The target is CyaY, an iron-sulfur cluster assembly protein from Gammaproteobacteria. The site lies mainly on its β-strands and adjoining loops, and includes acidic, polar and hydrophobic side chains.

Target sequence: MTDSEYAQLADNTLFAIEEAVENCSVDIDYENNGGILTLTFANMSKIVINRQPPVQQLWVASKLGGFHFNYVAGQWVSDDKQATELFTVLSQLCSAQACEPVTLTSP

The starting design is an 85-residue helical minibinder with an arginine-rich N-terminal tail.

Starting sequence: RRRRRRRRRSAIEELVRRWLRLPVREFLEKPRRLLEEEGGRLSADDLILLIAAINAYYSNYAGGEYPEEFEEVEREAEAAFEAAQ

All structures and binding effects described here are computed, not measured. Each candidate is made from the running best and compared with it, beginning with the starting design.

## Candidate 1: R5K

With R5K in its tail, the design is predicted to bind worse. Binder R5 forms salt bridges with target D29 and E31 and a hydrogen bond to T40. Lysine reaches only E31, and binder R7 loses its bridge to target D27, though binder R1 gains one to E18. The charge is unchanged, so arginine's broad guanidinium group probably matters, since it can engage several partners at once.

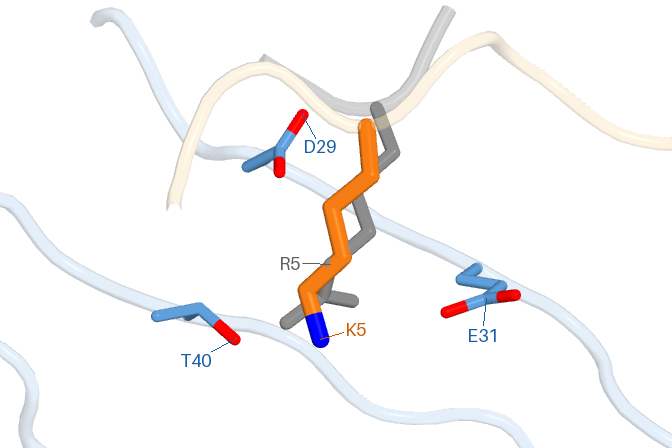
R5K beside target D29, E31 and T40, with the old side chain gray, the new one orange and target residues blue. Dashes in these pictures mark polar contacts in a single prediction; a bond that most other predictions lack is treated as absent in the text.

## Candidate 2: R8E, R17E, L20T, I48F

Combining R8E in the tail, R17E and L20T in helix 1, and I48F in helix 3 makes predicted binding far worse. The binder can no longer be placed reliably. Previously, its R17 paired with target E31, R17 and L20 lay against N33, and I48 nestled among V48, W59, A61 and S62. Repulsion from E31 and crowding by phenylalanine are both plausible, but the effects cannot be separated here.

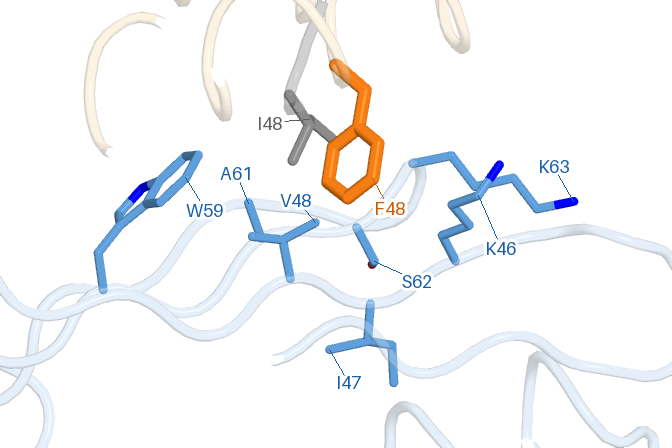
I48F among target V48, W59, A61 and S62.

## Candidate 3: R8E

R8E alone is predicted to bind worse. Either side chain only grazes target M44, so direct contacts do not explain the result. Lowering the tail's positive charge may weaken its attraction to the target's acidic patch. The drop is smaller than in candidate 2, suggesting that the other swaps there added harm.

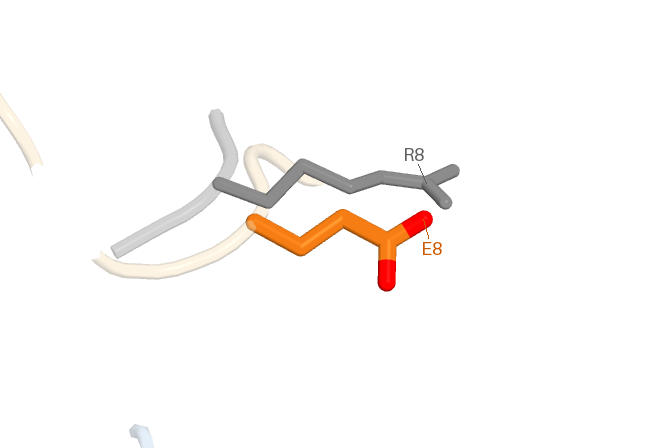
R8E, with no target residue near enough to draw.

## Candidate 4: R5Q, L20M

The pair R5Q and L20M is predicted to bind far worse. Neutral glutamine gives up the salt bridges to target D29 and E31, while methionine fails to keep leucine's contact with target N33. Binder R7 also loses its bridge to target D27 and its backbone hydrogen bond to D29. A loosened tail would agree with R5K, although L20M may contribute.

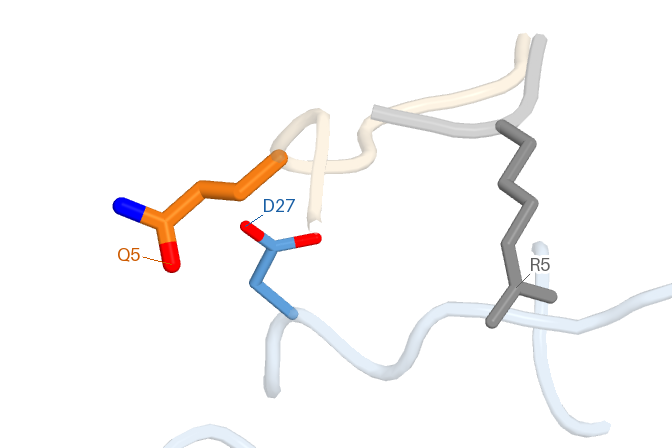
R5Q near target D27, with the old binder laid onto the new pose.

## Candidate 5: A53I

Predicted binding is far worse after A53I, in helix 3. The alanine just brushes target I36, and with isoleucine no dependable complex emerges. Its neighbours, binder A52 and A56, already rest on I36, so there may be too little room for a branched side chain.

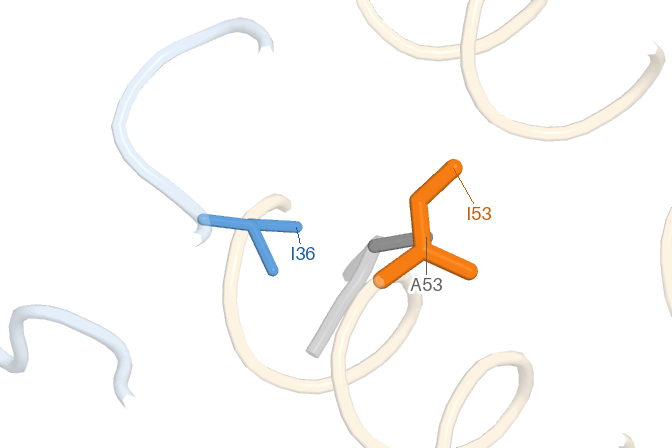
A53I next to target I36.

## Candidate 6: R7L

The tail swap R7L gives a design predicted to bind worse. Binder R7 bridges to target D27, hydrogen-bonds to the backbone of F41, and lies along D29, T40 and M44. Leucine makes no lasting contact. The binder shifts, and its E13 and R17 lose their salt bridges to target K46 and E31, respectively. Arginine's long stem and polar tip appear to help position the whole binder.

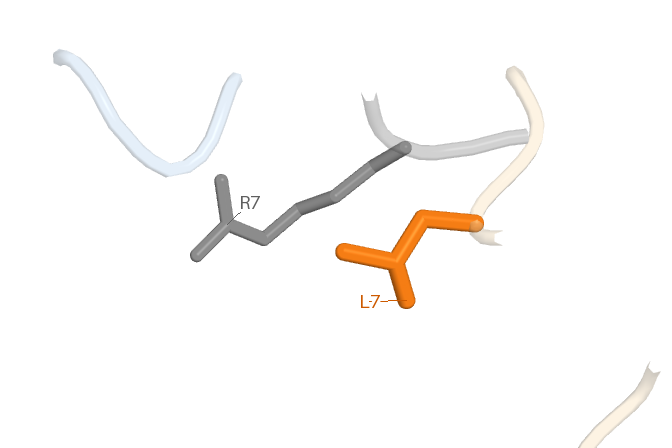
R7L, with the old binder overlaid on the new pose and no target residue close enough to show.

## Candidate 7: N55L

N55L, in helix 3, is predicted to bind far worse. Asparagine only skims target N50, R51, Q52 and W59, whereas leucine settles against Q52 and W59. That looks like a local gain, but binder R7 loses its hold on target D27 and D29. The loss at the tail may outweigh the new packing, or leucine may suit these largely polar surroundings poorly.

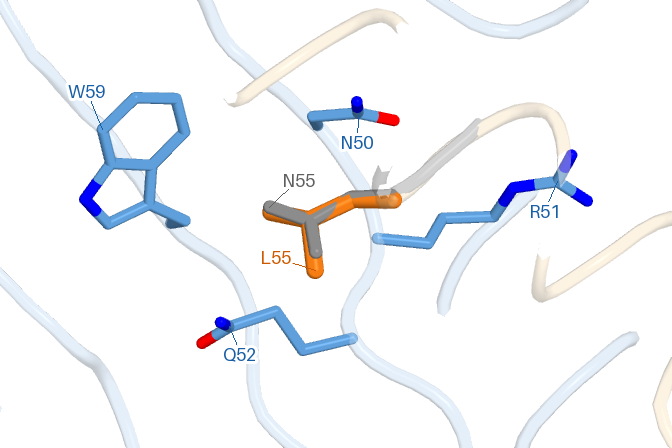
N55L with target N50, R51, Q52 and W59.

## Candidate 8: N55K

N55K, at the same position, is predicted to bind better and becomes the running best. Lysine turns asparagine's glancing contact into packing against target W59, while binder I48 loses contact with that ring. Leucine also reached W59, so packing alone is an unlikely explanation. Lysine may fit because its hydrocarbon stem can lie on the tryptophan while its charged tip stays in water.

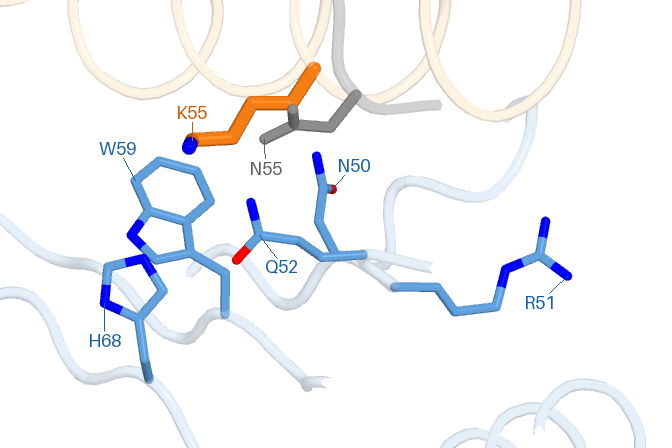
N55K with target N50, R51, Q52, W59 and H68.

## Candidate 9: D46L

Making the swap D46L near the start of helix 3 leaves predicted binding far worse. Binder D46 has no persistent target contact, and the variant has no trustworthy bound position, so contacts offer no explanation.

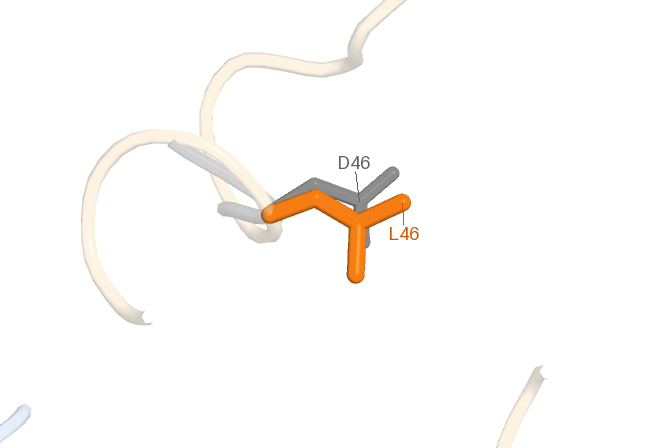
D46L, with no target residue within drawing range.

## Candidate 10: R9Y, A62G

Together, R9Y in the tail and A62G in helix 3 are predicted to bind far worse. Tyrosine touches and hydrogen-bonds to target E31 but cannot replace arginine's salt bridge, and binder R7 lets go of target D27 and D29. Binder position 62 stays clear of the target either way. Lost charge pairing seems the likelier cause, though neither swap is tested alone.

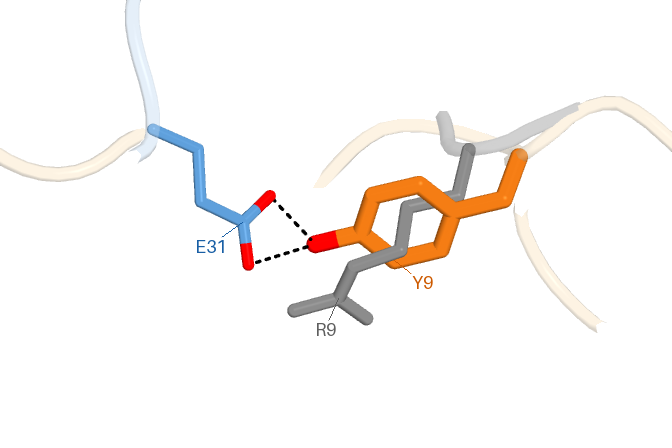
R9Y beside target E31.

## Candidate 11: R2S, S59N

With R2S in the tail and S59N in helix 3, the design is predicted to bind better, and both join N55K in the running best. Asparagine keeps serine's contact with target P53 and adds a hydrogen bond to the backbone of R51. Binder R2 had only fleeting contact with target E22 and Y30, so serine sacrifices little, and binder R6 gains a backbone hydrogen bond to target D29. The amide's longer reach may be what helps, but the swaps are not separated.

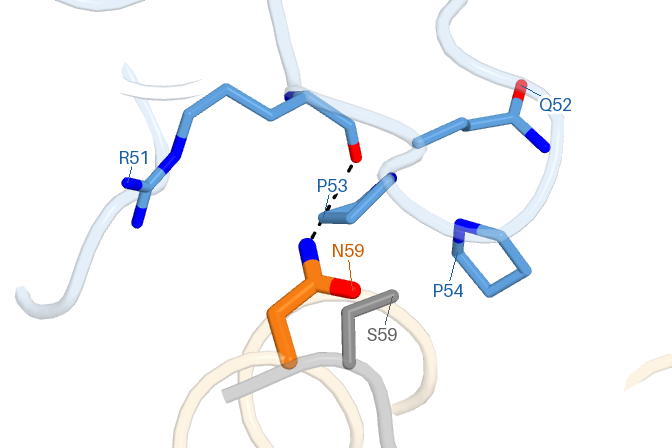
S59N beside target R51, Q52, P53 and P54.

## Candidate 12: R4A, R7M, L20R, I48F

This candidate carries R4A, R7M, L20R and I48F, and is predicted to bind far worse. Binder R4 had little contact to lose, but methionine abandons R7's network around target D27, D29 and F41. The binder moves, and its R9 no longer bridges to target E31. Binder R20 leaves target N33 for a faint touch on G34, while binder F48 adds contact with K46 and binder W19 reaches N33, G34 and I36. These gains apparently cannot offset the loosened tail, as R7L also suggests.

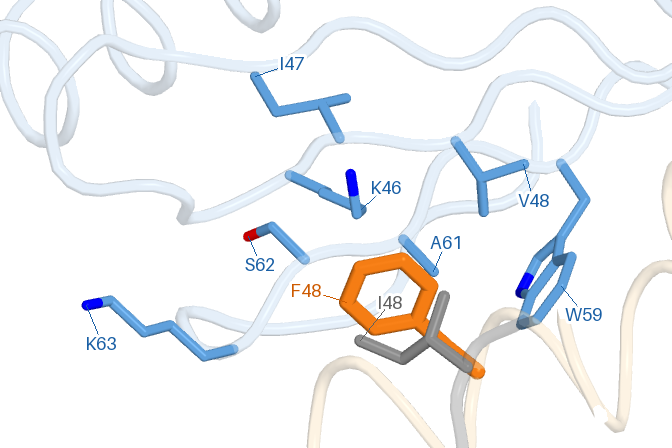
I48F with target K46, V48, A61 and S62.

## Candidate 13: R1Y, D45A, N59G, Q85E

R1Y, D45A, N59G and Q85E together make predicted binding far worse, with no convincing docked arrangement. The terminal residues R1 and Q85 were only marginally engaged. The helix 3 swaps remove more: binder D45 lay against target S45 and K46 and hydrogen-bonded to the K46 backbone, while binder N59 met R51 and P53. Trimming both side chains could release both ends of the helix, though no single swap can be blamed.

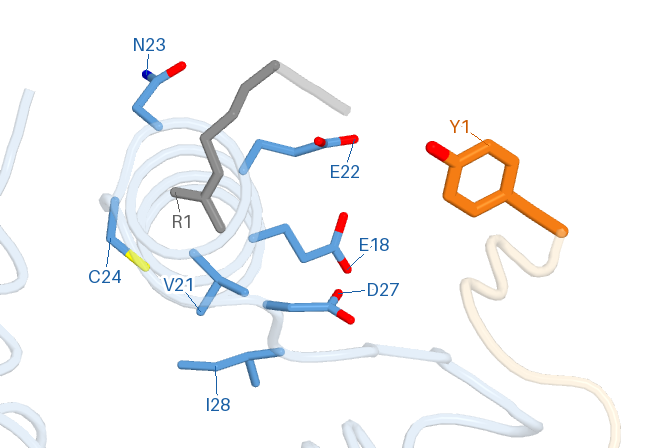
R1Y near target E18, V21 and E22, with the variant laid onto the earlier design's pose.

## Candidate 14: L20K, A52L

A design with L20K and A52L is predicted to bind far worse, and its placement on the target is uncertain. Binder L20 had rested on target N33. Binder A52 sat against target I36, close enough to the strands for its backbone to hydrogen-bond to N50. Leucine probably blocks that approach, echoing A53I, although L20K may share the responsibility.

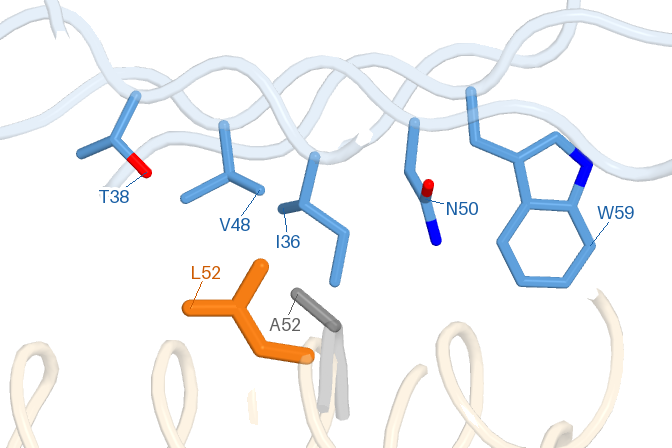
A52L among target I36, T38, V48, N50 and W59.

## Candidate 15: R7P

After R7P, the binder is predicted to bind far worse. Proline still touches target D29 and T40, but arginine's salt bridges and hydrogen bonds are gone. Neighbouring binder R6 loses its backbone bond to D29 while gaining a bridge to target E31. Proline lacks both a charge and a backbone NH, and its ring restricts the chain, which may keep the tail from lying along the target strand.

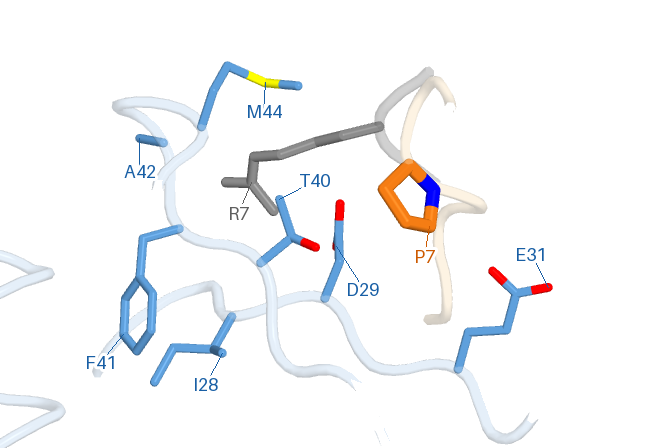
R7P near target D29, T40, F41 and M44.

## Candidate 16: S10T, L20R, D46L, A62G

The combination S10T, L20R, D46L and A62G is predicted to bind better, and all four swaps enter the running best. Binder position 20 moves from target N33 to G34, and binder V16 now meets N33 and I36. Binder L46 lightly touches target K46, while T10 and G62 have no stable contact. The tail rearranges: R6 and R7 lose their backbone bonds to target D29, and R3 takes over R7's bridge to D27.

Closer seating of helix 1 may explain the gain, but no swap can claim it. D46L alone was far worse, and L20R and A62G each appeared in a far worse candidate, so their effects seem to depend on the surrounding sequence.

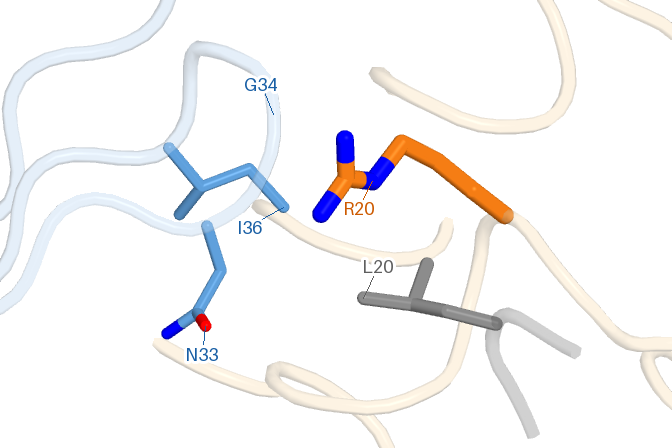
L20R beside target N33, G34 and I36.

## Candidate 17: D45E, I48V, K55E, F81Y

Predicted binding is far worse with D45E, I48V and K55E in helix 3 and F81Y in helix 4. No reliable complex is obtained. In the running best, binder D45 bonds to the target's K46 backbone and K63 side chain, I48 covers V48, A61 and S62, K55 lies on W59, and F81 meets K63. Three swaps alter size modestly and K55E reverses a charge, so either poor fit or electrostatics could be responsible.

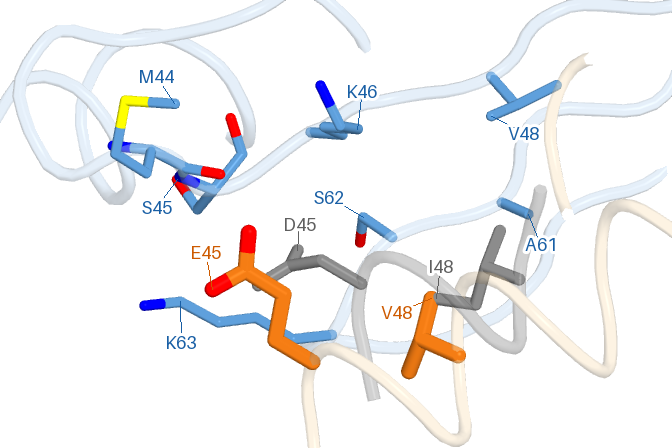
D45E and I48V with target S45, K46, V48, A61, S62 and K63.

## Candidate 18: P23S

P23S, in the loop after helix 1, is predicted to bind about the same, so the running best stays as it is. Neither residue holds a contact with the target, and the loop appears to tolerate losing proline's rigidity.

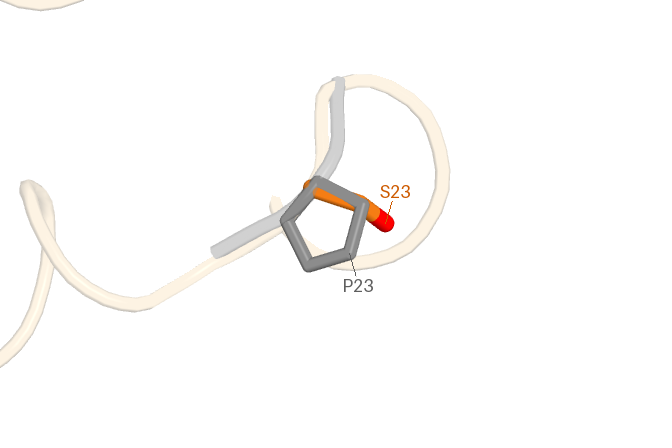
P23S, with no target residue close enough to appear.

## The overall best

Candidate 16 is the overall best and is predicted to bind far better than the starting design, with a confidently modelled interface. It carries R2S, S10T, L20R, D46L, N55K, S59N and A62G.

Final sequence: RSRRRRRRRTAIEELVRRWRRLPVREFLEKPRRLLEEEGGRLSADLLILLIAAIKAYYNNYGGGEYPEEFEEVEREAEAAFEAAQ

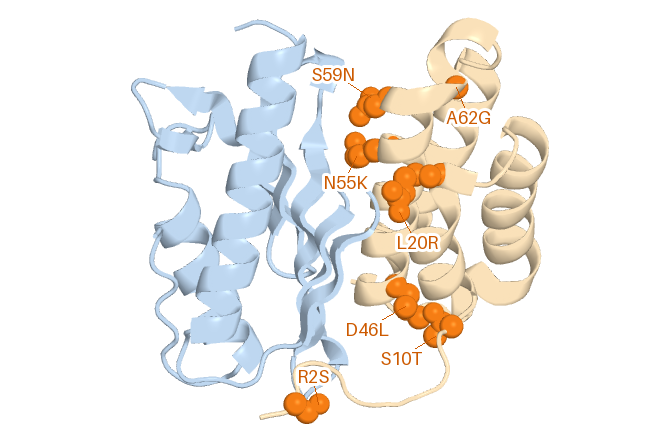
The final complex, with the target pale blue, the binder pale orange and side chains that differ from the start as orange spheres.

## What this target wants from a binder

The predictions favor an arginine-rich tail along the target's acidic D27, D29 and E31. In the final model, binder R3 and R9 supply salt bridges, R5 hydrogen-bonds to target D29 and F41, and R7 rests on M44. Every replacement tried at binder positions 5, 7, 8 and 9 came with worse predicted binding, even lysine at 5.

Across the strands, they favor a closely fitted helix 3: aliphatic I48 and L49 over target V48, I51 and K55 on target W59, and small alanines at 52, 53 and 56 near target I36. Polar D45 and N59 flank this core, meeting target K46 and K63 at one end and P53 and P54 at the other. From helix 1, V16, R17, W19 and R20 cover target N33, G34 and I36, while E13 pairs with target K46.

The predictions argue against acidic, hydrophobic or proline replacements for the central tail arginines, a bulkier residue at binder position 53, and leucine at 55. Extra bulk at 48 or 52 and changes to D45 also look unfavorable, although that evidence comes only from combined swaps.